Scientist: The binder covers a patch of loops and adjoining helices on a DUF2591 domain-containing protein from Cupriavidus, a surface mixing aromatic rings, aliphatic side chains and charged groups.

The target sequence is: MKVSELQEGLLDYWVAKALGDREISMRDGKCESRFHPDFDFHLFSPTVAWHEAGPIIQANNIQIGPPTGAVHRYGGPNAGWGPSGFWSACTWHAGVDGKRAFGHDKDSPLVAAMRCYVMLKFGREVPEVTQ

The starting minibinder, 81 residues long, is: SKKKLIRKMLRLLDRLYKIAEKKGSVAAMREVSSAQALVRSYDDDDDDDDDDDFTYLHPDFAVMGYAVRQAIRAVDPLENQ

A model of the two together, with the target as the first chain:
């Protein structure tokens, strides 16, 4: 499954995996996790909760850009510089595949940032999740 | 309650510190110590009220939880040696 296609609870799941959580569950399309057996499962949603995403963004130097930010396109009728049309995220750290990690989303800076983080830790694709 | 969760976190971090110390990992001891300091900063002895709204969704839990996760990750590889 491509990291660029991860959405909602499934994206939250792979963020929890990237953080090292061993006990992660999907319930009603939402991600629940616990970082140690001594604690209860709890909702984990860094794609919508800034206080959960913030430490991840800061620790991994994730840069976030708005849809009005300029990007360079190669080829086609829209070649050259223009607005991206989406929230973008990237980091200076080389990902696990030796390439620069990035993420984008049309509506959410947090989704873009978390896709970037998951790509940083796992590369461009992740296994299908079975429960 | 907040105090109950903090006590659980500190107990876990104490166990992790002892493992890191036994394995001689300065890097892991530093990571655990950093998490201990952060979690202790939320443990106010003058805060005797149980915050009825304190849940796993509270921002303080998310901040402490991230630090505890980093401590766990620093120590986990040592336990497999």
């Amino acid at each position: 499954m491509k990291v660029s296609e991860l959405q909602e609870g499934l994206l939250d799941y792979w963020v929890a995996k990237a953080l090292g959580d061993r006990e992660i569950s999907m319930r009603d399309g939402k991600c629940e996790s616990r970082f140690h057996p001594d604690f209860d499962f709890h909702l984990f949603s860094p794609t919508v909760a800034w206080h959960e995403a913030g430490p991840i963004i800061q620790a991994n130097n994730i840069q976030i850009g708005p849809p009005t930010g300029a990007v360079h396109r190669y080829g086609g009728p829209n070649a050259g510089w223009g607005p991206s049309g989406f929230w973008s995220a990237c980091t200076w750290h080389a990902g696990v595949d030796g390439k620069r990690a990035f993420g984008h989303d049309k509506d959410s800076p947090l989704v873009a940032a978390m896709r970037c983080y998951v790509m940083l830790k796992f590369g461009r694709e992740v296994p299908e999740v079975t429960q | 309650s907040k105090k109950k969760l903090i006590r659980k976190m500190l107990r876990l971090l104490d166990r992790l510190y002892k493992i890191a110390e036994k394995k001689g990992s300065v890097a892991a001891m530093r990571e655990v110590s950093s998490a201990q300091a952060l979690v202790r900063s939320y443990d106010d002895d003058d805060d005797d009220d149980d915050d009825d709204d304190f849940t796993y969704l509270h921002p303080d839990f998310a901040v402490m939880g991230y630090a505890v996760r980093q401590a766990i990750r620093a120590v986990d590889p040592l336990e497999n040696q």

How do they meet?

Colleague: The binder's first helix lies against target H36, D38 and F39, and a binder loop reaches D40, H42, L43 and H51. Its third helix covers target F35, the region from L19 to R22, and the helical surface from H51 to A59. All structures and outcomes here are computed predictions, and none has been measured.

Scientist: Binder L12, in the first helix, rests against target H36. What does L12P do?

Colleague: The mutant ranks worse than the start and is dropped. Proline touches target D38 and F39 instead, and although new contacts appear elsewhere, binder L5 and K8 both lose F39. Proline lacks the backbone hydrogen a helix needs, so it probably distorts this one.

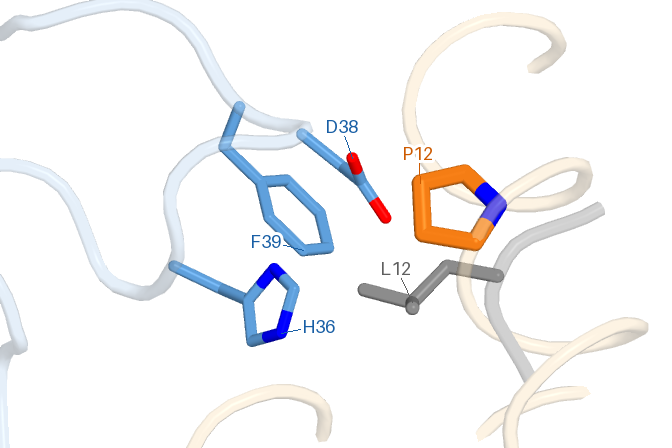
L12P is shown with target H36, D38 and F39, the old side chain in gray, the new in orange and target residues in blue. These views use one predicted model apiece and draw its polar contacts as dashes; a bond that most other predictions lack is treated as absent in the text.

Scientist: In the third helix, binder D76 forms a salt bridge with target R22. What about D76R?

Colleague: Predicted affinity is higher, and this becomes the running best. Arginine hydrogen-bonds to the backbone of target G20 and lies against R22. That bond and the packing may outweigh both the lost salt bridge and the closeness of like charges.

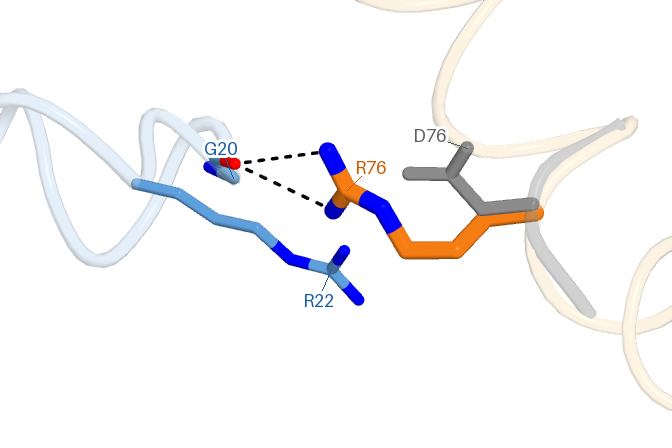
D76R is shown with target G20 and R22.

Scientist: Binder L57, in the loop, touches target L43 and makes a backbone hydrogen bond to H51. How does L57Q fare?

Colleague: It ranks better and is carried forward with D76R. Glutamine keeps the H51 bond and trades nonpolar contact for a hydrogen bond to the backbone of target L43. Its amide plausibly satisfies a polar group that leucine's side chain cannot.

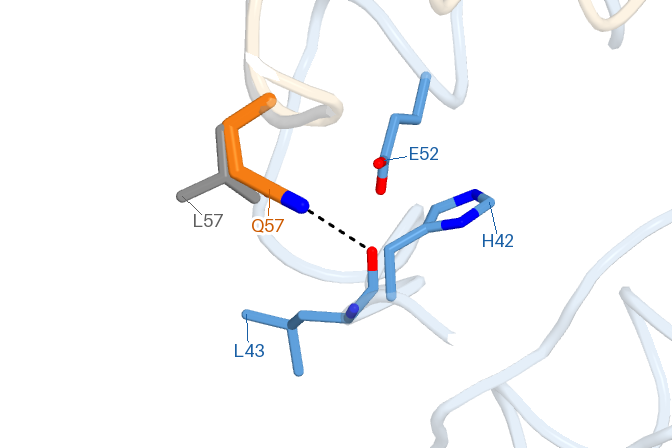
L57Q appears beside target H42, L43 and E52.

Scientist: Binder V68, in the third helix, leans on target F35. What happens with V68A?

Colleague: Predicted affinity is about the same, so valine stays. Alanine still reaches F35, and binder F61 gains contact with target F39. Valine's extra bulk seems dispensable.

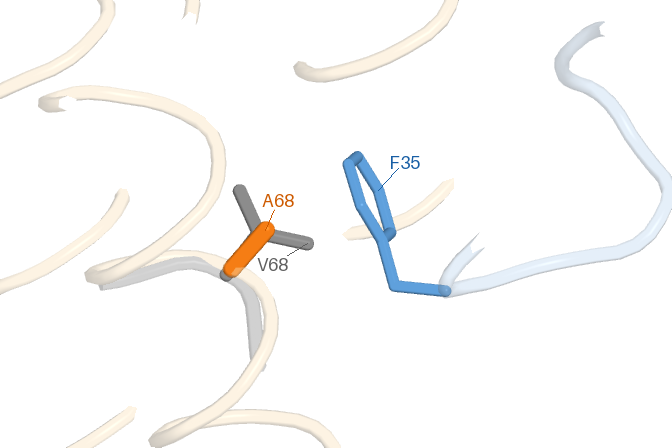
V68A is drawn with target F35.

Scientist: Binder L12 meets target H36, while A62 in the third helix sits against target H51 and E52. What of L12F with A62M?

Colleague: The pair ranks far worse and is discarded. Phenylalanine touches target H36 and F39, methionine keeps alanine's partners, and binder Y56 loses the contact with F39 that it has in the running best. The larger side chains may crowd the interface, but neither can be blamed alone.

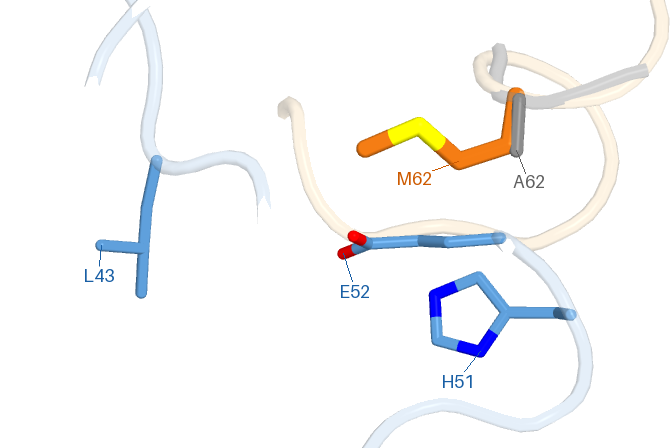
A62M is shown among target L43, H51 and E52.

Scientist: Binder S41, in the second helix, has no lasting target contact. In the running best, R73 of the third helix touches target L19 and G20, hydrogen-bonds to the A18 backbone and sits near K121. What do S41K and R73L do together?

Colleague: The calculation favors them, and both join the running best. K41 makes no consistent contact either. L73 keeps target L19 and G20, giving up the hydrogen bond but removing a positive charge near K121. Relieved repulsion is a plausible reason, though the mutations' effects are not separated.

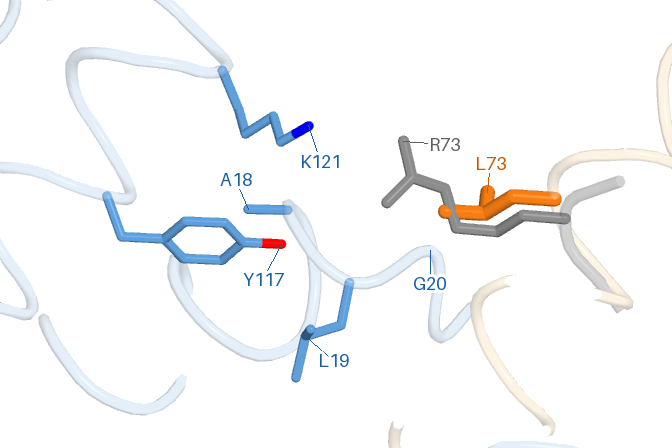
R73L is shown with target A18, L19, G20, Y117 and K121.

Scientist: Binder Y56, in the loop, lies against target F39, D40 and H42, hydrogen-bonding to both the backbone and side chain of D40. How about Y56L?

Colleague: It is expected to reduce affinity, so tyrosine stays. Leucine still touches D40 and H42, but loses F39 and the D40 hydrogen bonds. Binder Q57 also loses its bond to target L43, suggesting that tyrosine helps position the loop.

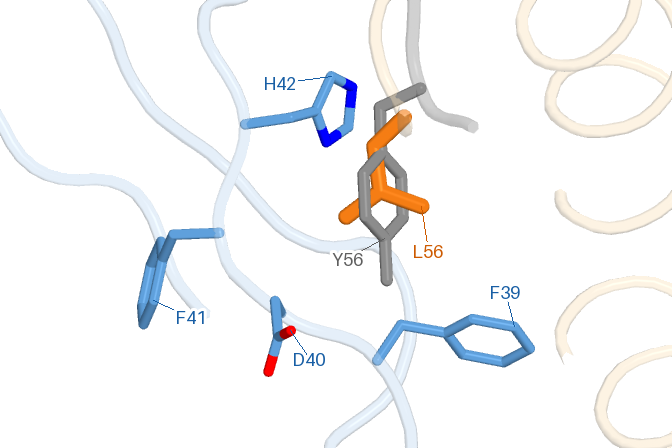
Y56L appears with target F39, D40, F41 and H42.

Scientist: Binder L5, in the first helix, contacts target F39, and F61, in the third, contacts target F35 and H42. What follows from L5I with F61N?

Colleague: Predicted affinity is far lower, and neither is kept. Isoleucine only grazes F39 and asparagine finds no stable partner, although binder M9 now reaches F35. Losing an aromatic ring among the target's rings is a likely cost, but the mutation at position 5 may contribute too.

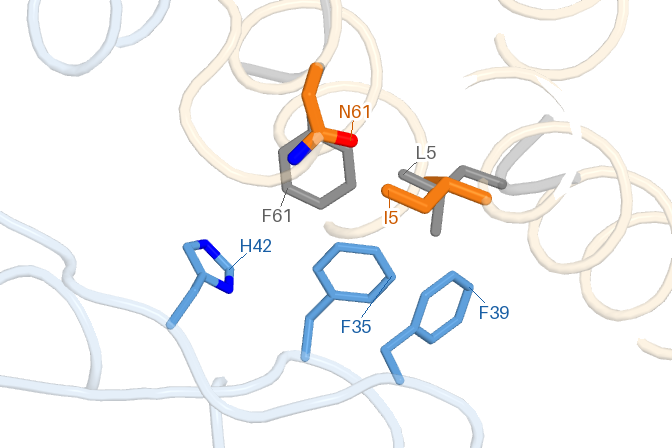
F61N and L5I are drawn with target F35, F39 and H42.

Scientist: Binder Y66, in the third helix, covers target L19, P55, I56 and A59. Where does Y66M rank?

Colleague: About level with the running best, which stands. Methionine retains all but A59, while binder L73 slips off target G20. A flexible hydrophobic chain apparently serves this nonpolar patch about as well as a ring.

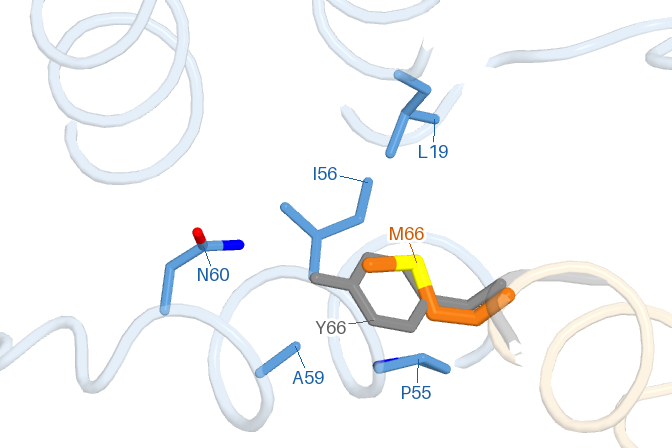
Y66M is shown against target L19, P55, I56, A59 and N60.

Scientist: Further along that helix, binder I72 rests on target F35. And I72K?

Colleague: That mutant is inferior by the score and is set aside. Lysine hydrogen-bonds to the F35 backbone in place of the packing. Binder R15 gains a bond to target H36, and L73 loses G20. The new polar contacts seem not to repay the lost hydrophobic cover of F35.

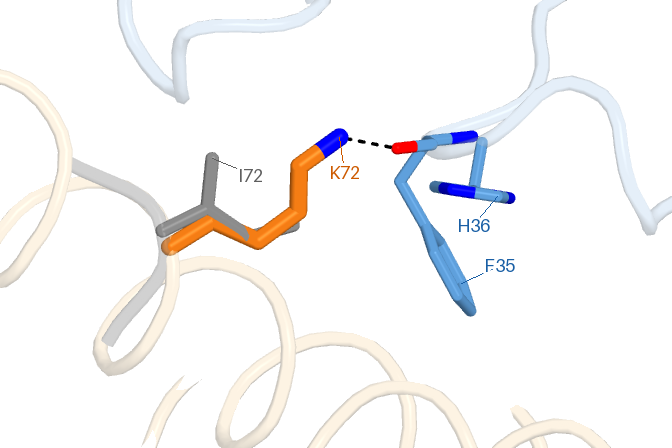
I72K appears beside target F35 and H36.

Scientist: Binder L73 touches target L19 and G20. What does L73N change?

Colleague: Little in predicted affinity, and leucine remains. Asparagine replaces those contacts with a hydrogen bond to the L19 backbone. The similar showing of these neutral residues fits the idea that shedding arginine's charge matters more than hydrophobicity here, without proving it.

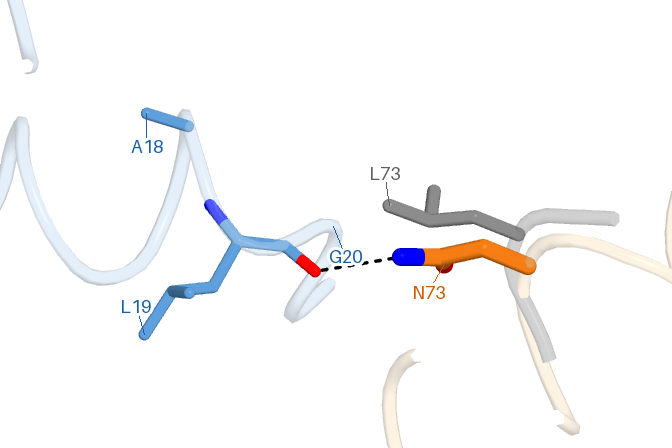
L73N is drawn with target A18, L19 and G20.

Scientist: Binder Q57 hydrogen-bonds to target L43 and H51, and G65, in the third helix, just brushes target F35. How do Q57Y and G65K fare together?

Colleague: They rank about the same as the running best and are not adopted. Tyrosine preserves those bonds and lies against target H42 and L43. Lysine touches F35, hydrogen-bonds to H42 and forms a salt bridge with E52. Binder F61 loses H42, however, which may offset the additions.

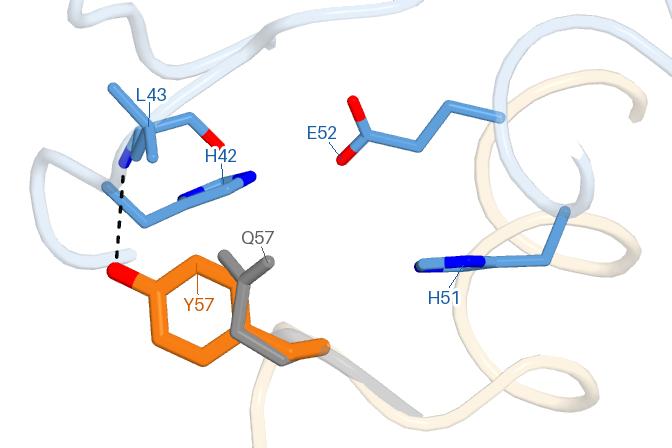
Q57Y is shown with target H42, L43, H51 and E52.

Scientist: In the first helix, binder K8 lies along target F39 and hydrogen-bonds to the D38 backbone. What about K8M?

Colleague: The calculation has no real preference, so lysine stays. Methionine contacts both D38 and F39 without the hydrogen bond, suggesting that a long nonpolar chain can substitute for it.

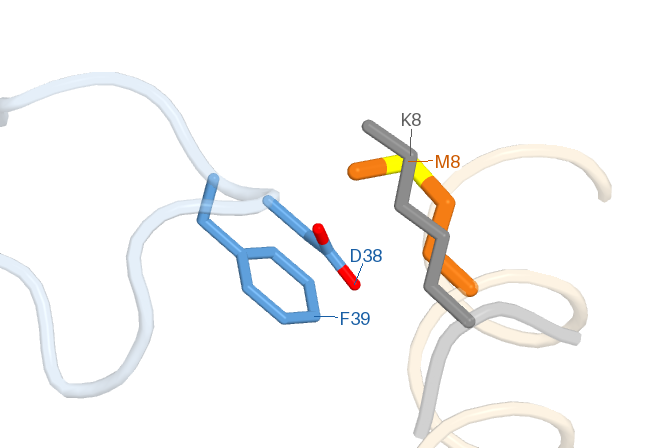
K8M appears with target D38 and F39.

Scientist: Returning to binder L12 and its contact with target H36, what does L12S do?

Colleague: It is disfavored by the calculation, and leucine is retained. Serine touches H36 and hydrogen-bonds to it, and binder K8 gains packing against target D38, but binder R15 loses its salt bridge to D38. The small polar residue may seat the helix less well.

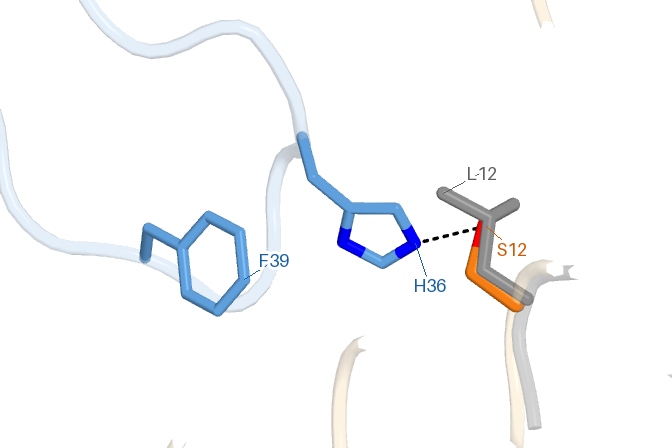
L12S is drawn beside target H36 and F39.

Scientist: Binder Q57 bonds to target L43 and H51, and A62 fits against target H51 and E52. What comes of Q57R with A62D?

Colleague: Predicted affinity is lower, leaving the running best unchanged. Arginine keeps the backbone bond to H51 but loses the one to L43. Aspartate hydrogen-bonds to H51 but brings negative charge close to E52, and binder L73 loses target G20. The repulsion, the missing bond or both could be responsible.

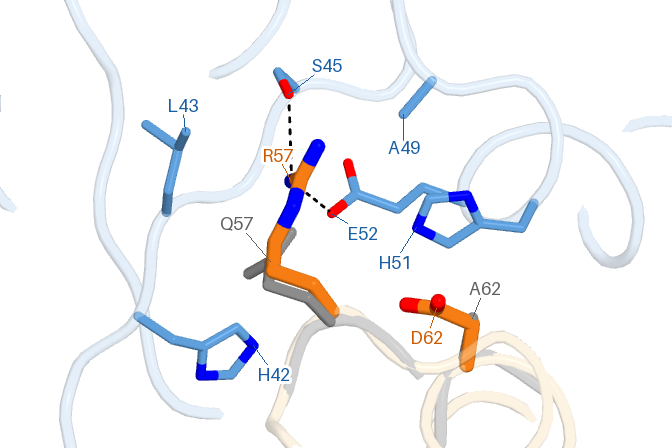
A62D and Q57R are shown with target H42, L43, S45, A49, H51 and E52.

Scientist: With binder I72 lying against target F35, how does I72M compare?

Colleague: It is roughly equal by the score, so isoleucine stays. Methionine keeps F35 and also reaches H36. Binder L73 loses target G20 here as it does with I72K, so lysine's penalty more likely reflects its charge or its lost packing against F35.

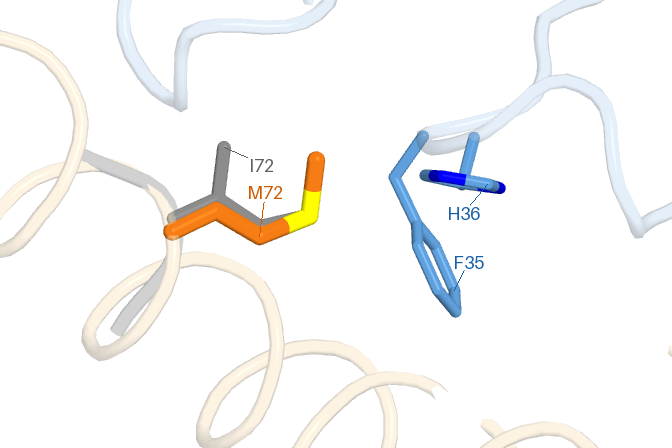
I72M appears with target F35 and H36.

Scientist: Binder K8 bonds to the target's D38 backbone and touches F39, while Y56 bonds to target D40 and lies against F39, D40 and H42. What about K8L with Y56F?

Colleague: The mutant ranks worse and is not kept. Leucine retains F39 and phenylalanine retains D40 and H42, but their hydrogen bonds are gone and position 56 loses F39. Since K8M is tolerated and Y56L is disfavored, the missing tyrosine hydroxyl is a reasonable suspect, though this pair does not isolate it.

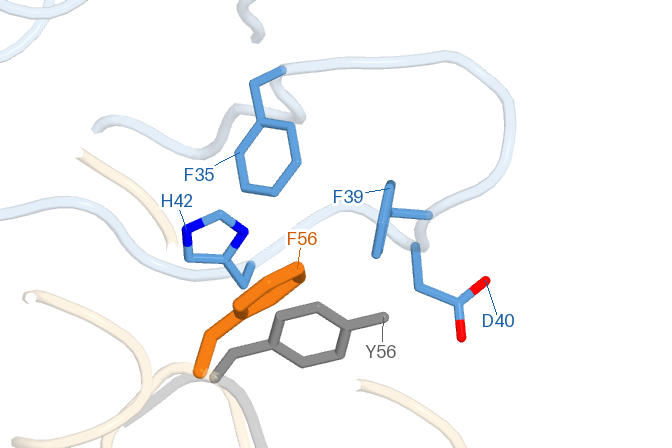
Y56F is shown among target F35, F39, D40 and H42.

Scientist: What if binder L12, against target H36, takes the mutation L12H?

Colleague: That is expected to reduce affinity, so leucine stays. Histidine touches H36 and hydrogen-bonds to it, but the salt bridge from binder R15 to target D38 disappears, as with serine. A polar contact here may shift the helix at its neighbor's expense.

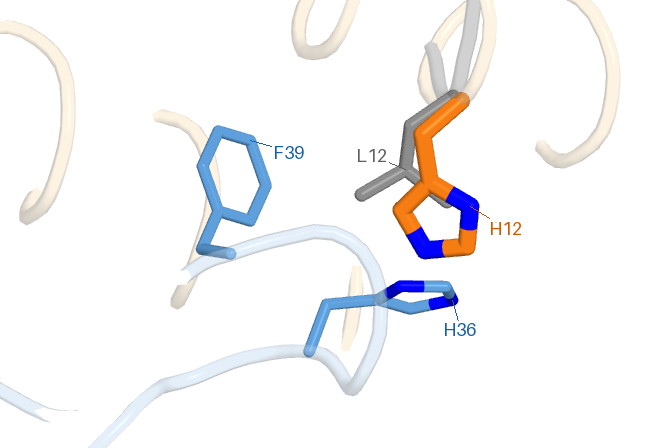
L12H is drawn with target H36 and F39.

Scientist: Which design is best overall?

Colleague: The one carrying S41K, L57Q, R73L and D76R. It ranks far better than the start, and its interface is predicted with confidence.

Its sequence is: SKKKLIRKMLRLLDRLYKIAEKKGSVAAMREVSSAQALVRKYDDDDDDDDDDDFTYQHPDFAVMGYAVRQAILAVRPLENQ

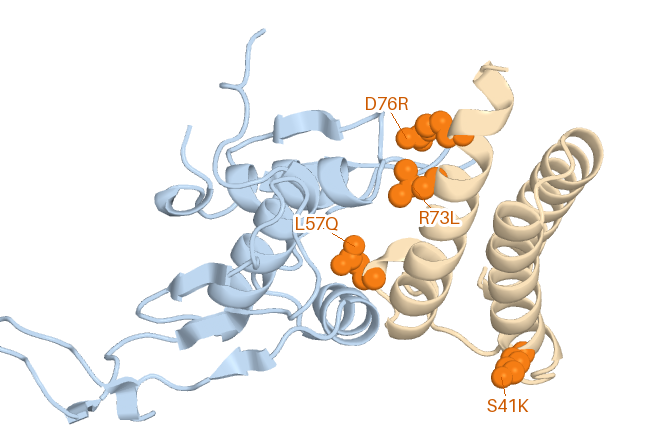
The final complex is shown with the target in pale blue, the binder in pale orange and the side chains that differ from the start as orange spheres.

Scientist: What does this target want from a binder?

Colleague: The predictions favor hydrophobic cover for the target's loop rings, F35, H36, F39 and H42. On the binder, that means leucine at 12, isoleucine or methionine at 72, and probably phenylalanine at 61 and leucine at 5. They also favor hydrogen bonds to the target's backbone, from binder Y56 to D40, Q57 to L43 and R76 to G20. Binder position 62 seems best small and uncharged, and 73 neutral, though both inferences lean on paired mutations. Methionine is tolerated at 8 and 66, as is alanine at 68.

The predictions disfavor proline, serine or histidine at binder position 12, lysine at 72 and leucine at 56, and probably negative charge beside target E52. An added hydrogen bond is not expected to help when it costs the packing against target F35 or the salt bridge from binder R15 to target D38.